The problem here is a small surface with mixed chemistry. The target is a zinc finger DksA/TraR C4-type domain-containing protein from Pseudidiomarina, and the site offers a greasy strip (A33, L36, L37, with M66 nearby), two arginines (R40, R67), two acids (E44, E80), and a loop running into a helix at S30 to A33. A binder has to cover the grease without stranding the charges. Everything below about structure and binding is computed; none of it has been measured.

Target sequence: MVIDQLQSSRGSSLSLPIKKKHKDASMSESLTAQQLLRIRGKLEAIVADQPGTKHADSATAALQRMRSGEYGYCIECGDEISAARLAARPDVALCVDCQALKDEEDEDA

The binder is a 76-residue minibinder, and its starting sequence is: PSPAELQRRMFNQMILYNWERAQHINGGDDLLRQLEDLAAEFDNTPDSNQAAKRRVFAKLMAVAREVARRLRAQAQ

Co-folded model of the target and the binder:
Amino acid sequence: MVIDQLQSSRGSSLSLPIKKKHKDASMSESLTAQQLLRIRGKLEAIVADQPGTKHADSATAALQRMRSGEYGYCIECGDEISAARLAARPDVALCVDCQALKDEEDEDA
Amino acid sequence: PSPAELQRRMFNQMILYNWERAQHINGGDDLLRQLEDLAAEFDNTPDSNQAAKRRVFAKLMAVAREVARRLRAQAQ
Repeated sequence: MVIDQLQSSRGSSLSLPIKKKHKDASMSESLTAQQLLRIRGKLEAIVADQPGTKHADSATAALQRMRSGEYGYCIECGDEISAARLAARPDVALCVDCQALKDEEDEDA
Repeated sequence: PSPAELQRRMFNQMILYNWERAQHINGGDDLLRQLEDLAAEFDNTPDSNQAAKRRVFAKLMAVAREVARRLRAQAQ
């Protein structure tokens, strides 16, 4: 994909390669207050709709991390978990790298 | 973390704290709606406009005081 913003002498097209500024923003994006309130609602729904499941247990733990100010940080390494990952999977406790390491350990067991 | 990130973390914790408390207030839907509006206002204010972000904090402090007042009244 073209990232260059040269609108140049071509003068031509509305389909010009617009700078791809949003990839960097998505990688470094922190949770917003609105995202946290929406995620809280999703987690509460999981607990209410799926009682007694591992998913509900994971959601309950995530709600506890919200109360303690630890939500959004990997419980293994402390790195920030991306907002995009949390929007898709609000109960995760591990960043992508730590999750991959844990998956390897579980396979070897 | 940057000063803007620390500010966002502090705001987020206060929003979550007061949201949870307001859920225990009978008839507290107006406070929950105010907290949602403040969350949106904070998120939509760029970090370069610190005067506006501080004004949102002041509004949050006023809502926080009202949450506390209603919980005290409800405990009577």

In the starting model, helix 1 does most of the work. F11, N12, I15, L16 and W19 cover the greasy strip, E20 pairs with R40 and R67, and R9 reaches Y73. On helix 2, A39 and A40 sit close against A33 and Q34, while D43 hydrogen-bonds around T32 to Q34. Each design below is compared with the working design of the moment, which changes only when I say so.

The first design carries Q13E, on helix 1. Its predicted affinity is far lower, so the starting sequence stays the working design. Q13 only grazes target residues M66, R67 and G69, and with glutamate the model no longer gives a trustworthy placement of the binder. The swap puts a negative charge where a neutral side chain sat, and that may be the cost, although nearby R67 might have been expected to welcome it.

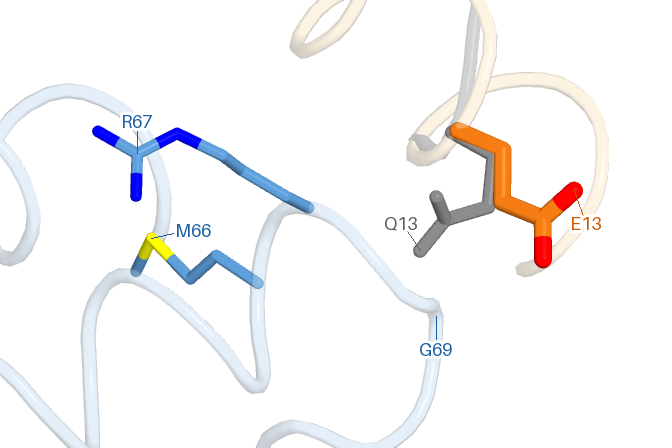
Q13E laid onto the earlier design's pose, with the old side chain in gray, the new one in orange, and target residues M66, R67 and G69 in blue. Here and below, any dashes link polar atoms that lie close in one sampled model; the description keeps to bonds found in a majority of the models.

Q23W, further along helix 1, ranks worse in the predictions and is dropped. Q23 lies lightly against the target's R40 and E44, and the tryptophan makes no lasting contact with either. A bulky, mostly nonpolar ring is probably a poor match for two charged neighbors.

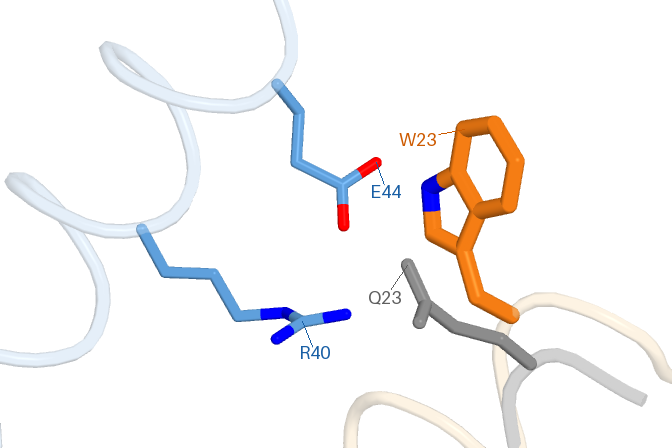
Q23W, shown with target residues R40 and E44.

E20L is also on helix 1, and predicted binding is weaker; the working design is unchanged. E20 has salt bridges to the target's R40 and R67. Leucine still lies against R40 but cannot pair with either charge, which plausibly explains the loss. New contacts from R8 to S30 and from Q13 to G69 don't make up for it, and D43 loses its hydrogen bond to T32.

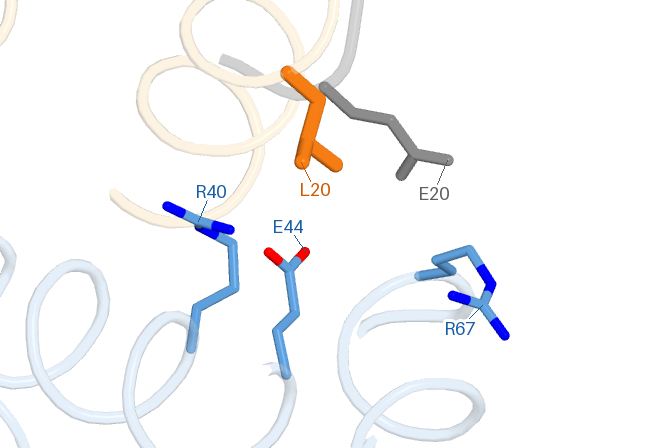
E20L, shown with target residues R40, E44 and R67.

The next design combines R9V/L16V/E20W/D43N, three substitutions on helix 1 and one on helix 2. It ranks far worse by prediction and isn't kept. Between them the original residues contact Y73 (R9), L36 and M66 (L16), R40 and R67 (E20), and T32 to Q34 (D43). The variant has no reliable modelled pose. Two charged side chains become nonpolar and a third becomes neutral, so lost polar pairing is a fair suspicion, but the combination can't say which substitution matters most.

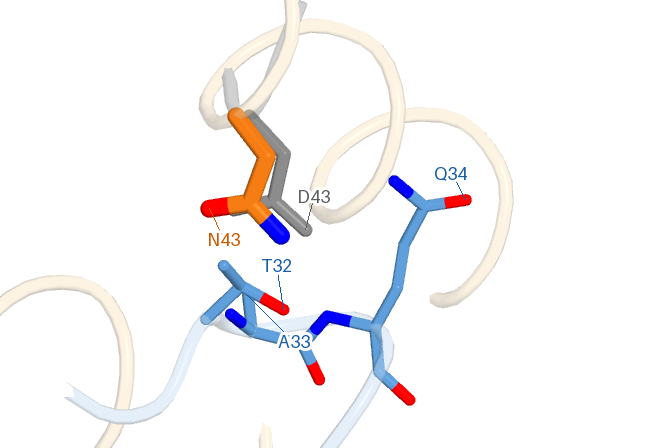
D43N laid onto the earlier design's pose, with target residues T32, A33 and Q34.

R8Y, near the start of helix 1, has far lower predicted affinity, and the working design stands. R8 has only a light touch on the target's S30 and L31, yet with tyrosine the predicted complex loses its defined arrangement. The substitution removes a positive charge and adds an aromatic ring, but such slight contacts don't explain so large a drop.

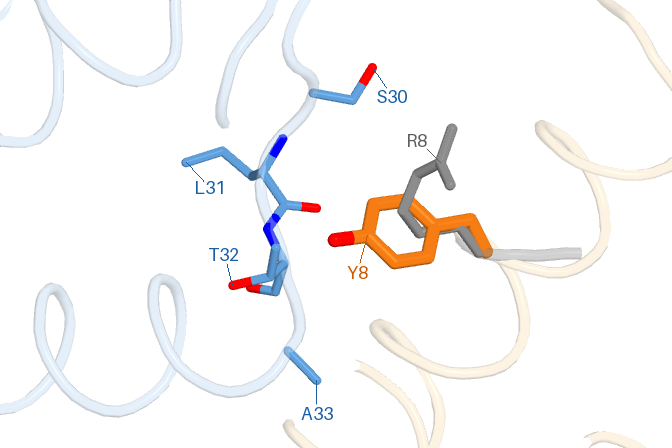
R8Y laid onto the earlier design's pose, with target residues S30, L31, T32 and A33.

W19Y/H24K/N26D/E36R spans helix 1, the loop after it and helix 2. Predicted binding is far weaker, and the set is discarded. Oddly, the contacts hardly move: tyrosine at 19 still covers the target's L37, residue 36 still grazes L37, and positions 24 and 26 have no lasting target contact before or after. The contacts don't account for the result, and no single substitution can be blamed.

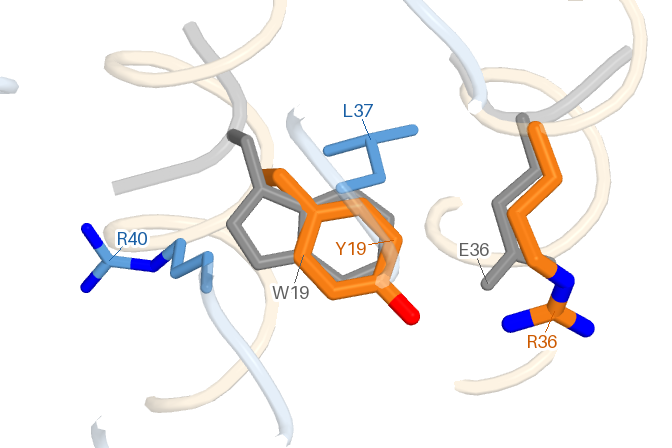
W19Y and E36R, shown with target residues L37 and R40.

F57M is on helix 3, away from the interface. It ranks better in the predictions and becomes the working design. Neither side chain touches the target, so any benefit must be indirect, perhaps through the binder's own packing. The contacts can't confirm that.

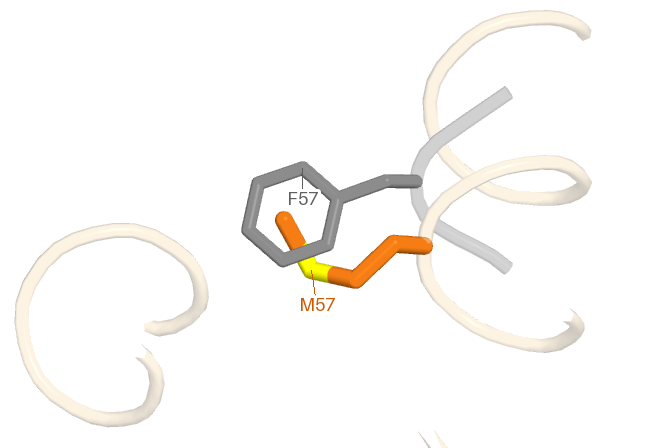
F57M, with no target residue close enough to be drawn.

N12T/Q13A/Q23E/A40K is built on that new working design. Its predicted affinity is far lower, so F57M remains the one to beat. Beforehand, N12 covers A33 and L36, Q13 hydrogen-bonds to the backbone of M66, Q23 hydrogen-bonds to E44, and A40 rests on Q34. Afterwards no dependable pose remains. Q23E would set an acid beside the target's E44, and Q13A gives up a hydrogen bond, so either could hurt; the design doesn't separate them.

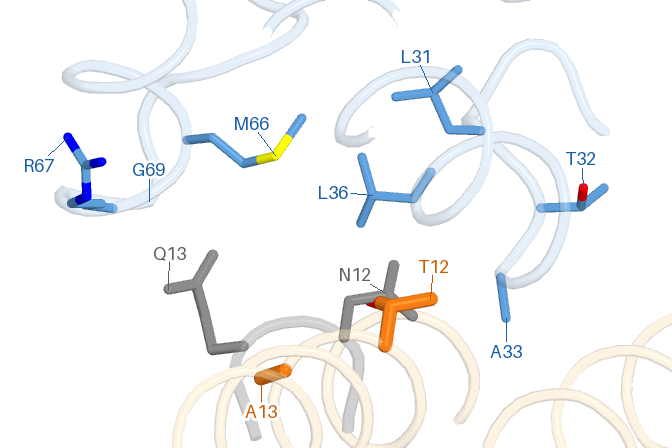
N12T and Q13A, shown with target residues L31, T32, A33, L36, M66, R67 and G69.

R8M/E20L/E36S/A39H mixes helix 1 and helix 2 substitutions. It ranks far worse by prediction and goes no further. R8 had been hydrogen-bonding to the backbone of L31, E20 pairing with R40 and R67, and A39 resting on A33, with E36 just grazing L37. The model can't place the variant with any certainty. Losing the acid at 20 probably contributes, since E20L alone was already predicted to be weaker, but the other shares are unknown.

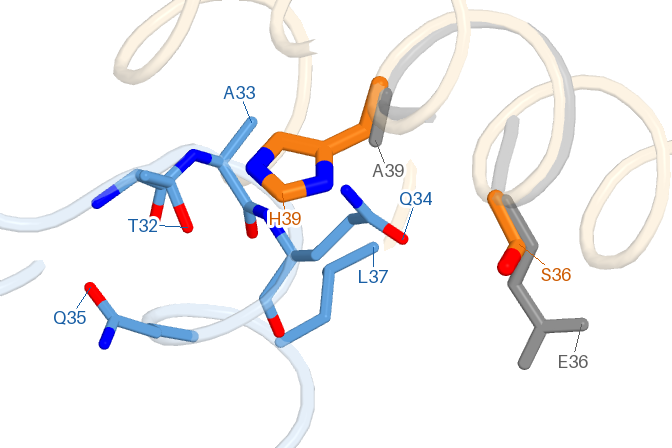
A39H and E36S laid onto the earlier design's pose, with target residues T32, A33, Q34, Q35 and L37.

N12V is a single substitution in the middle of helix 1's contact face. Predicted binding is far weaker, and the working design stays put. N12 lies against the target's A33 and L36, and with valine the modelled interface is no longer well defined. Valine is nonpolar, which ought to suit those neighbors, so greasiness alone evidently isn't enough; its shape may simply fit badly.

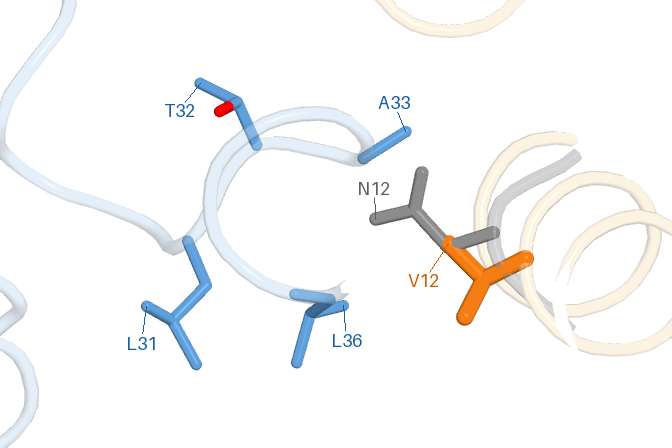
N12V, shown with target residues L31, T32, A33 and L36.

W19Y now appears alone, on the F57M background. Predicted affinity is higher, and the substitution is carried forward. Tyrosine keeps the aromatic cover over the target's L37. Elsewhere, N12 gains a hydrogen bond to the backbone of A33 and Q23 gains one to R40. A slightly smaller ring with a hydroxyl may sit more comfortably beside this half-greasy, half-charged patch.

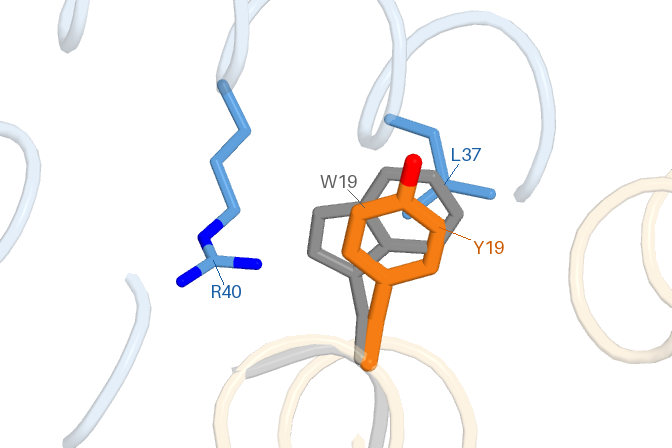
W19Y, with the old binder laid onto the new pose and target residues L37 and R40.

Q23L comes out about level in predicted affinity, so it isn't adopted. The hydrogen bond from Q23 to the target's R40 goes, leaving leucine with a faint touch on R40, and E20 no longer lies against R40. That hydrogen bond therefore looks useful at most, not essential.

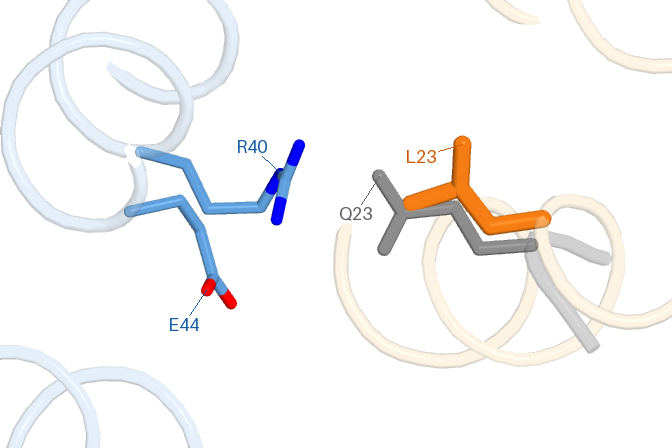
Q23L, shown with target residues R40 and E44.

Q23W gets a second hearing, now with Y19 beside it. It again ranks worse in the predictions and is left out. The tryptophan only skims R40 where glutamine had a hydrogen bond. Y19 picks up contact with R40, but N12 loses its hydrogen bond to the backbone of A33 and E20 loses its packing against R40. Since leucine also gives up the Q23 hydrogen bond at little predicted cost, the tryptophan's bulk is the likelier problem.

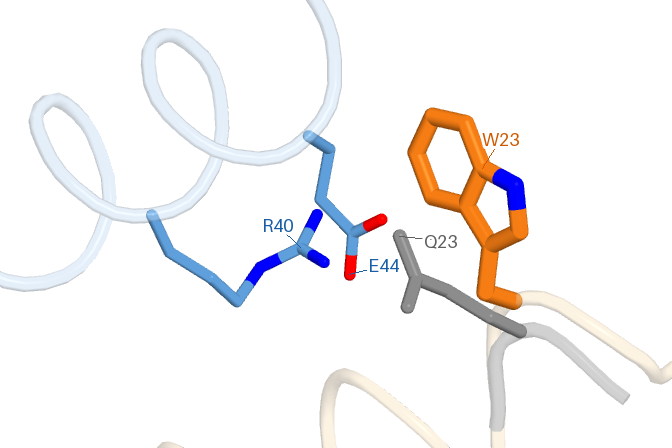
Q23W on the later working design, shown with target residues R40 and E44.

N12L is predicted to bind about as well as the working design, which therefore stays. N12's hydrogen bonds to the backbone of L31 and A33 disappear, but leucine still covers A33 and L36. R8 gains a salt bridge with E80 and L16 reaches R40, while I15 lets go of L37, E20 of its packing on R67, and D43 of its hydrogen bond to T32. Gains and losses seem to balance. Next to N12V, this suggests the longer side chain suits the spot better than the shorter, branched one.

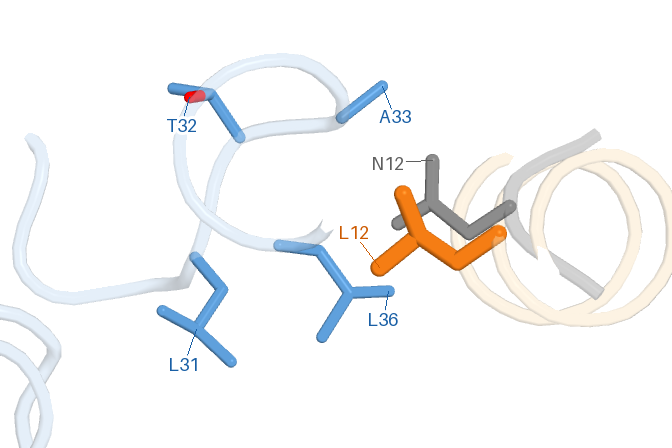
N12L, shown with target residues L31, T32, A33 and L36.

P1A/Q13A/E20K/Q23H has far lower predicted affinity and is rejected. P1 has no lasting target contact. Q13 hydrogen-bonds to the backbone of M66 and lies against G69, E20 pairs with R67, and Q23 hydrogen-bonds to R40. No convincing pose survives. E20K points a positive charge at two target arginines, which is the most obvious liability, though it isn't tested alone.

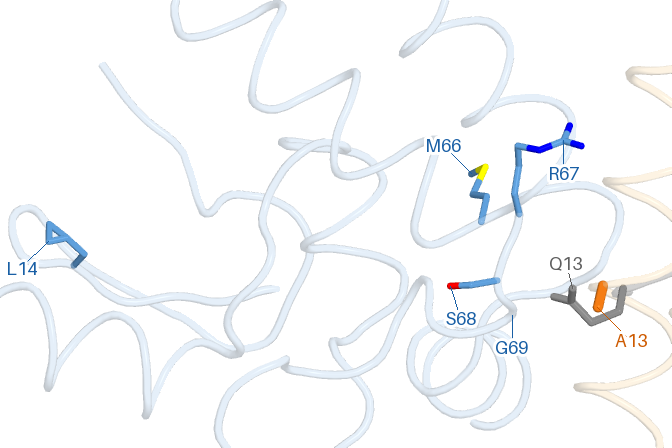
Q13A, shown with target residues L14, M66, R67, S68 and G69.

R9V/E36K/A39K/A40R adds three positive charges on helix 2 and removes one from helix 1. Predicted binding is far weaker, and nothing is carried over. R9 had contacts with Y73 and a salt bridge with E80, all beyond valine's chemistry, while A39 and A40 sat snugly on A33 and Q34. The complex has no settled modelled pose. Long charged side chains probably crowd that close helix 2 contact, but the blame is shared.

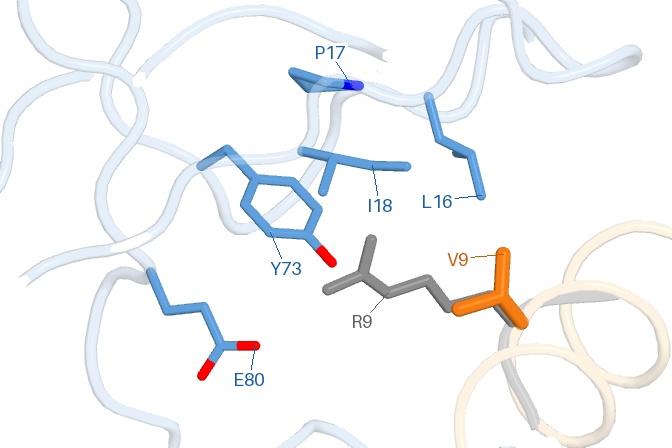
R9V laid onto the earlier design's pose, with target residues L16, P17, I18, Y73 and E80.

A40S, on helix 2, leaves predicted affinity essentially where it was, and the working design keeps its alanine. Serine rests on the target's Q34 just as alanine does. It is nearly as small, so an even result is unsurprising.

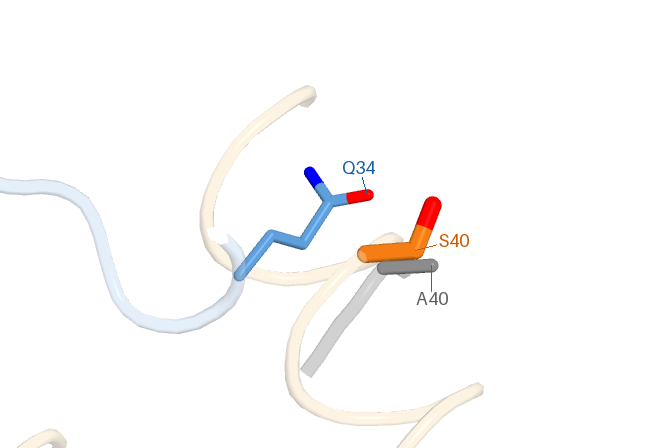
A40S, shown with target residue Q34.

M10A/H24K/V56A/R65A changes two positions on helix 1 and two on helix 3. It ranks better by prediction, and all four substitutions join the working design. None of these residues has a lasting target contact before or after, so the interface doesn't explain the gain, and the four can't be told apart.

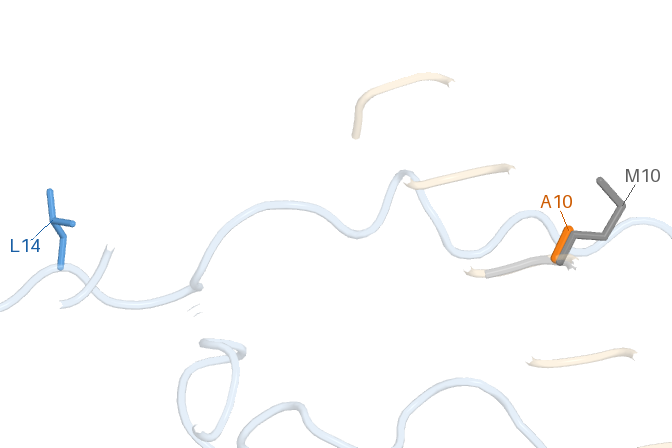
M10A, shown with target residue L14.

E5Y, near the start of helix 1, is about equal in predicted binding, so E5 stays. E5 is an acid sitting near the target's acidic E80. Tyrosine removes that clash of charge and hydrogen-bonds to Y73 and E80. R8 gains a hydrogen bond to S30 and R9 one to the backbone of G69, but R9 loses its hydrogen bond to Y73. The extra contacts bring no clear predicted benefit.

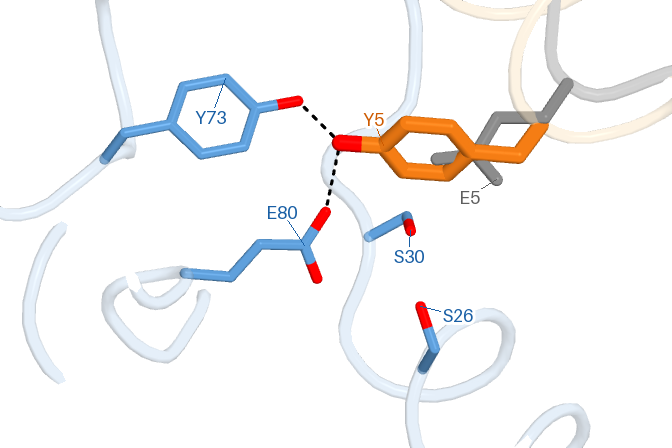
E5Y, shown with target residues S26, S30, Y73 and E80.

The overall best is therefore the starting sequence plus F57M, W19Y and M10A/H24K/V56A/R65A. It ranks far better than the start, with a confidently predicted interface, though whether it really binds is unknown.

Final sequence: PSPAELQRRAFNQMILYNYERAQKINGGDDLLRQLEDLAAEFDNTPDSNQAAKRRAMAKLMAVAAEVARRLRAQAQ

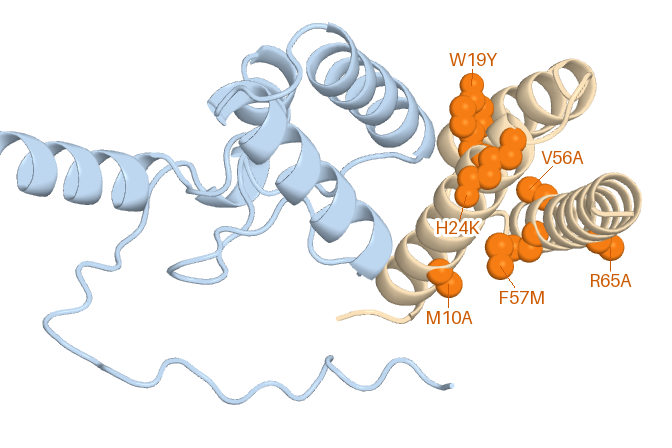
The whole final complex, with the target in pale blue, the binder in pale orange, and the side chains that differ from the start as orange spheres.

So what does this target want? The predictions favor a helix 1 that lays nonpolar side chains (F11, I15, L16) over A33, L36, L37 and M66, with an aromatic at 19 over L37, where tyrosine beats tryptophan when tested alone. Position 12 needs a side chain that covers A33 and L36: asparagine and leucine come out level, valine far worse. Keep an acid at 20 to face R40 and R67; leucine alone is weaker, and every combination that replaces E20 fails badly. Keep Q13 neutral and polar, since glutamate alone is very costly and alanine appears only in failed combinations. At 23, glutamine or leucine will do, but avoid tryptophan.

R8 is worth keeping, even though its contacts don't show why. R9 and D43 make sensible polar contacts, but their replacements were only tested in groups, so their importance is an inference. On helix 2, stay small at 40, where alanine and serine are equivalent, and probably at 39 too, where larger side chains appear only in failed combinations. Finally, don't ignore positions that never touch the target: much of the predicted improvement here comes from them, for reasons the contacts can't show.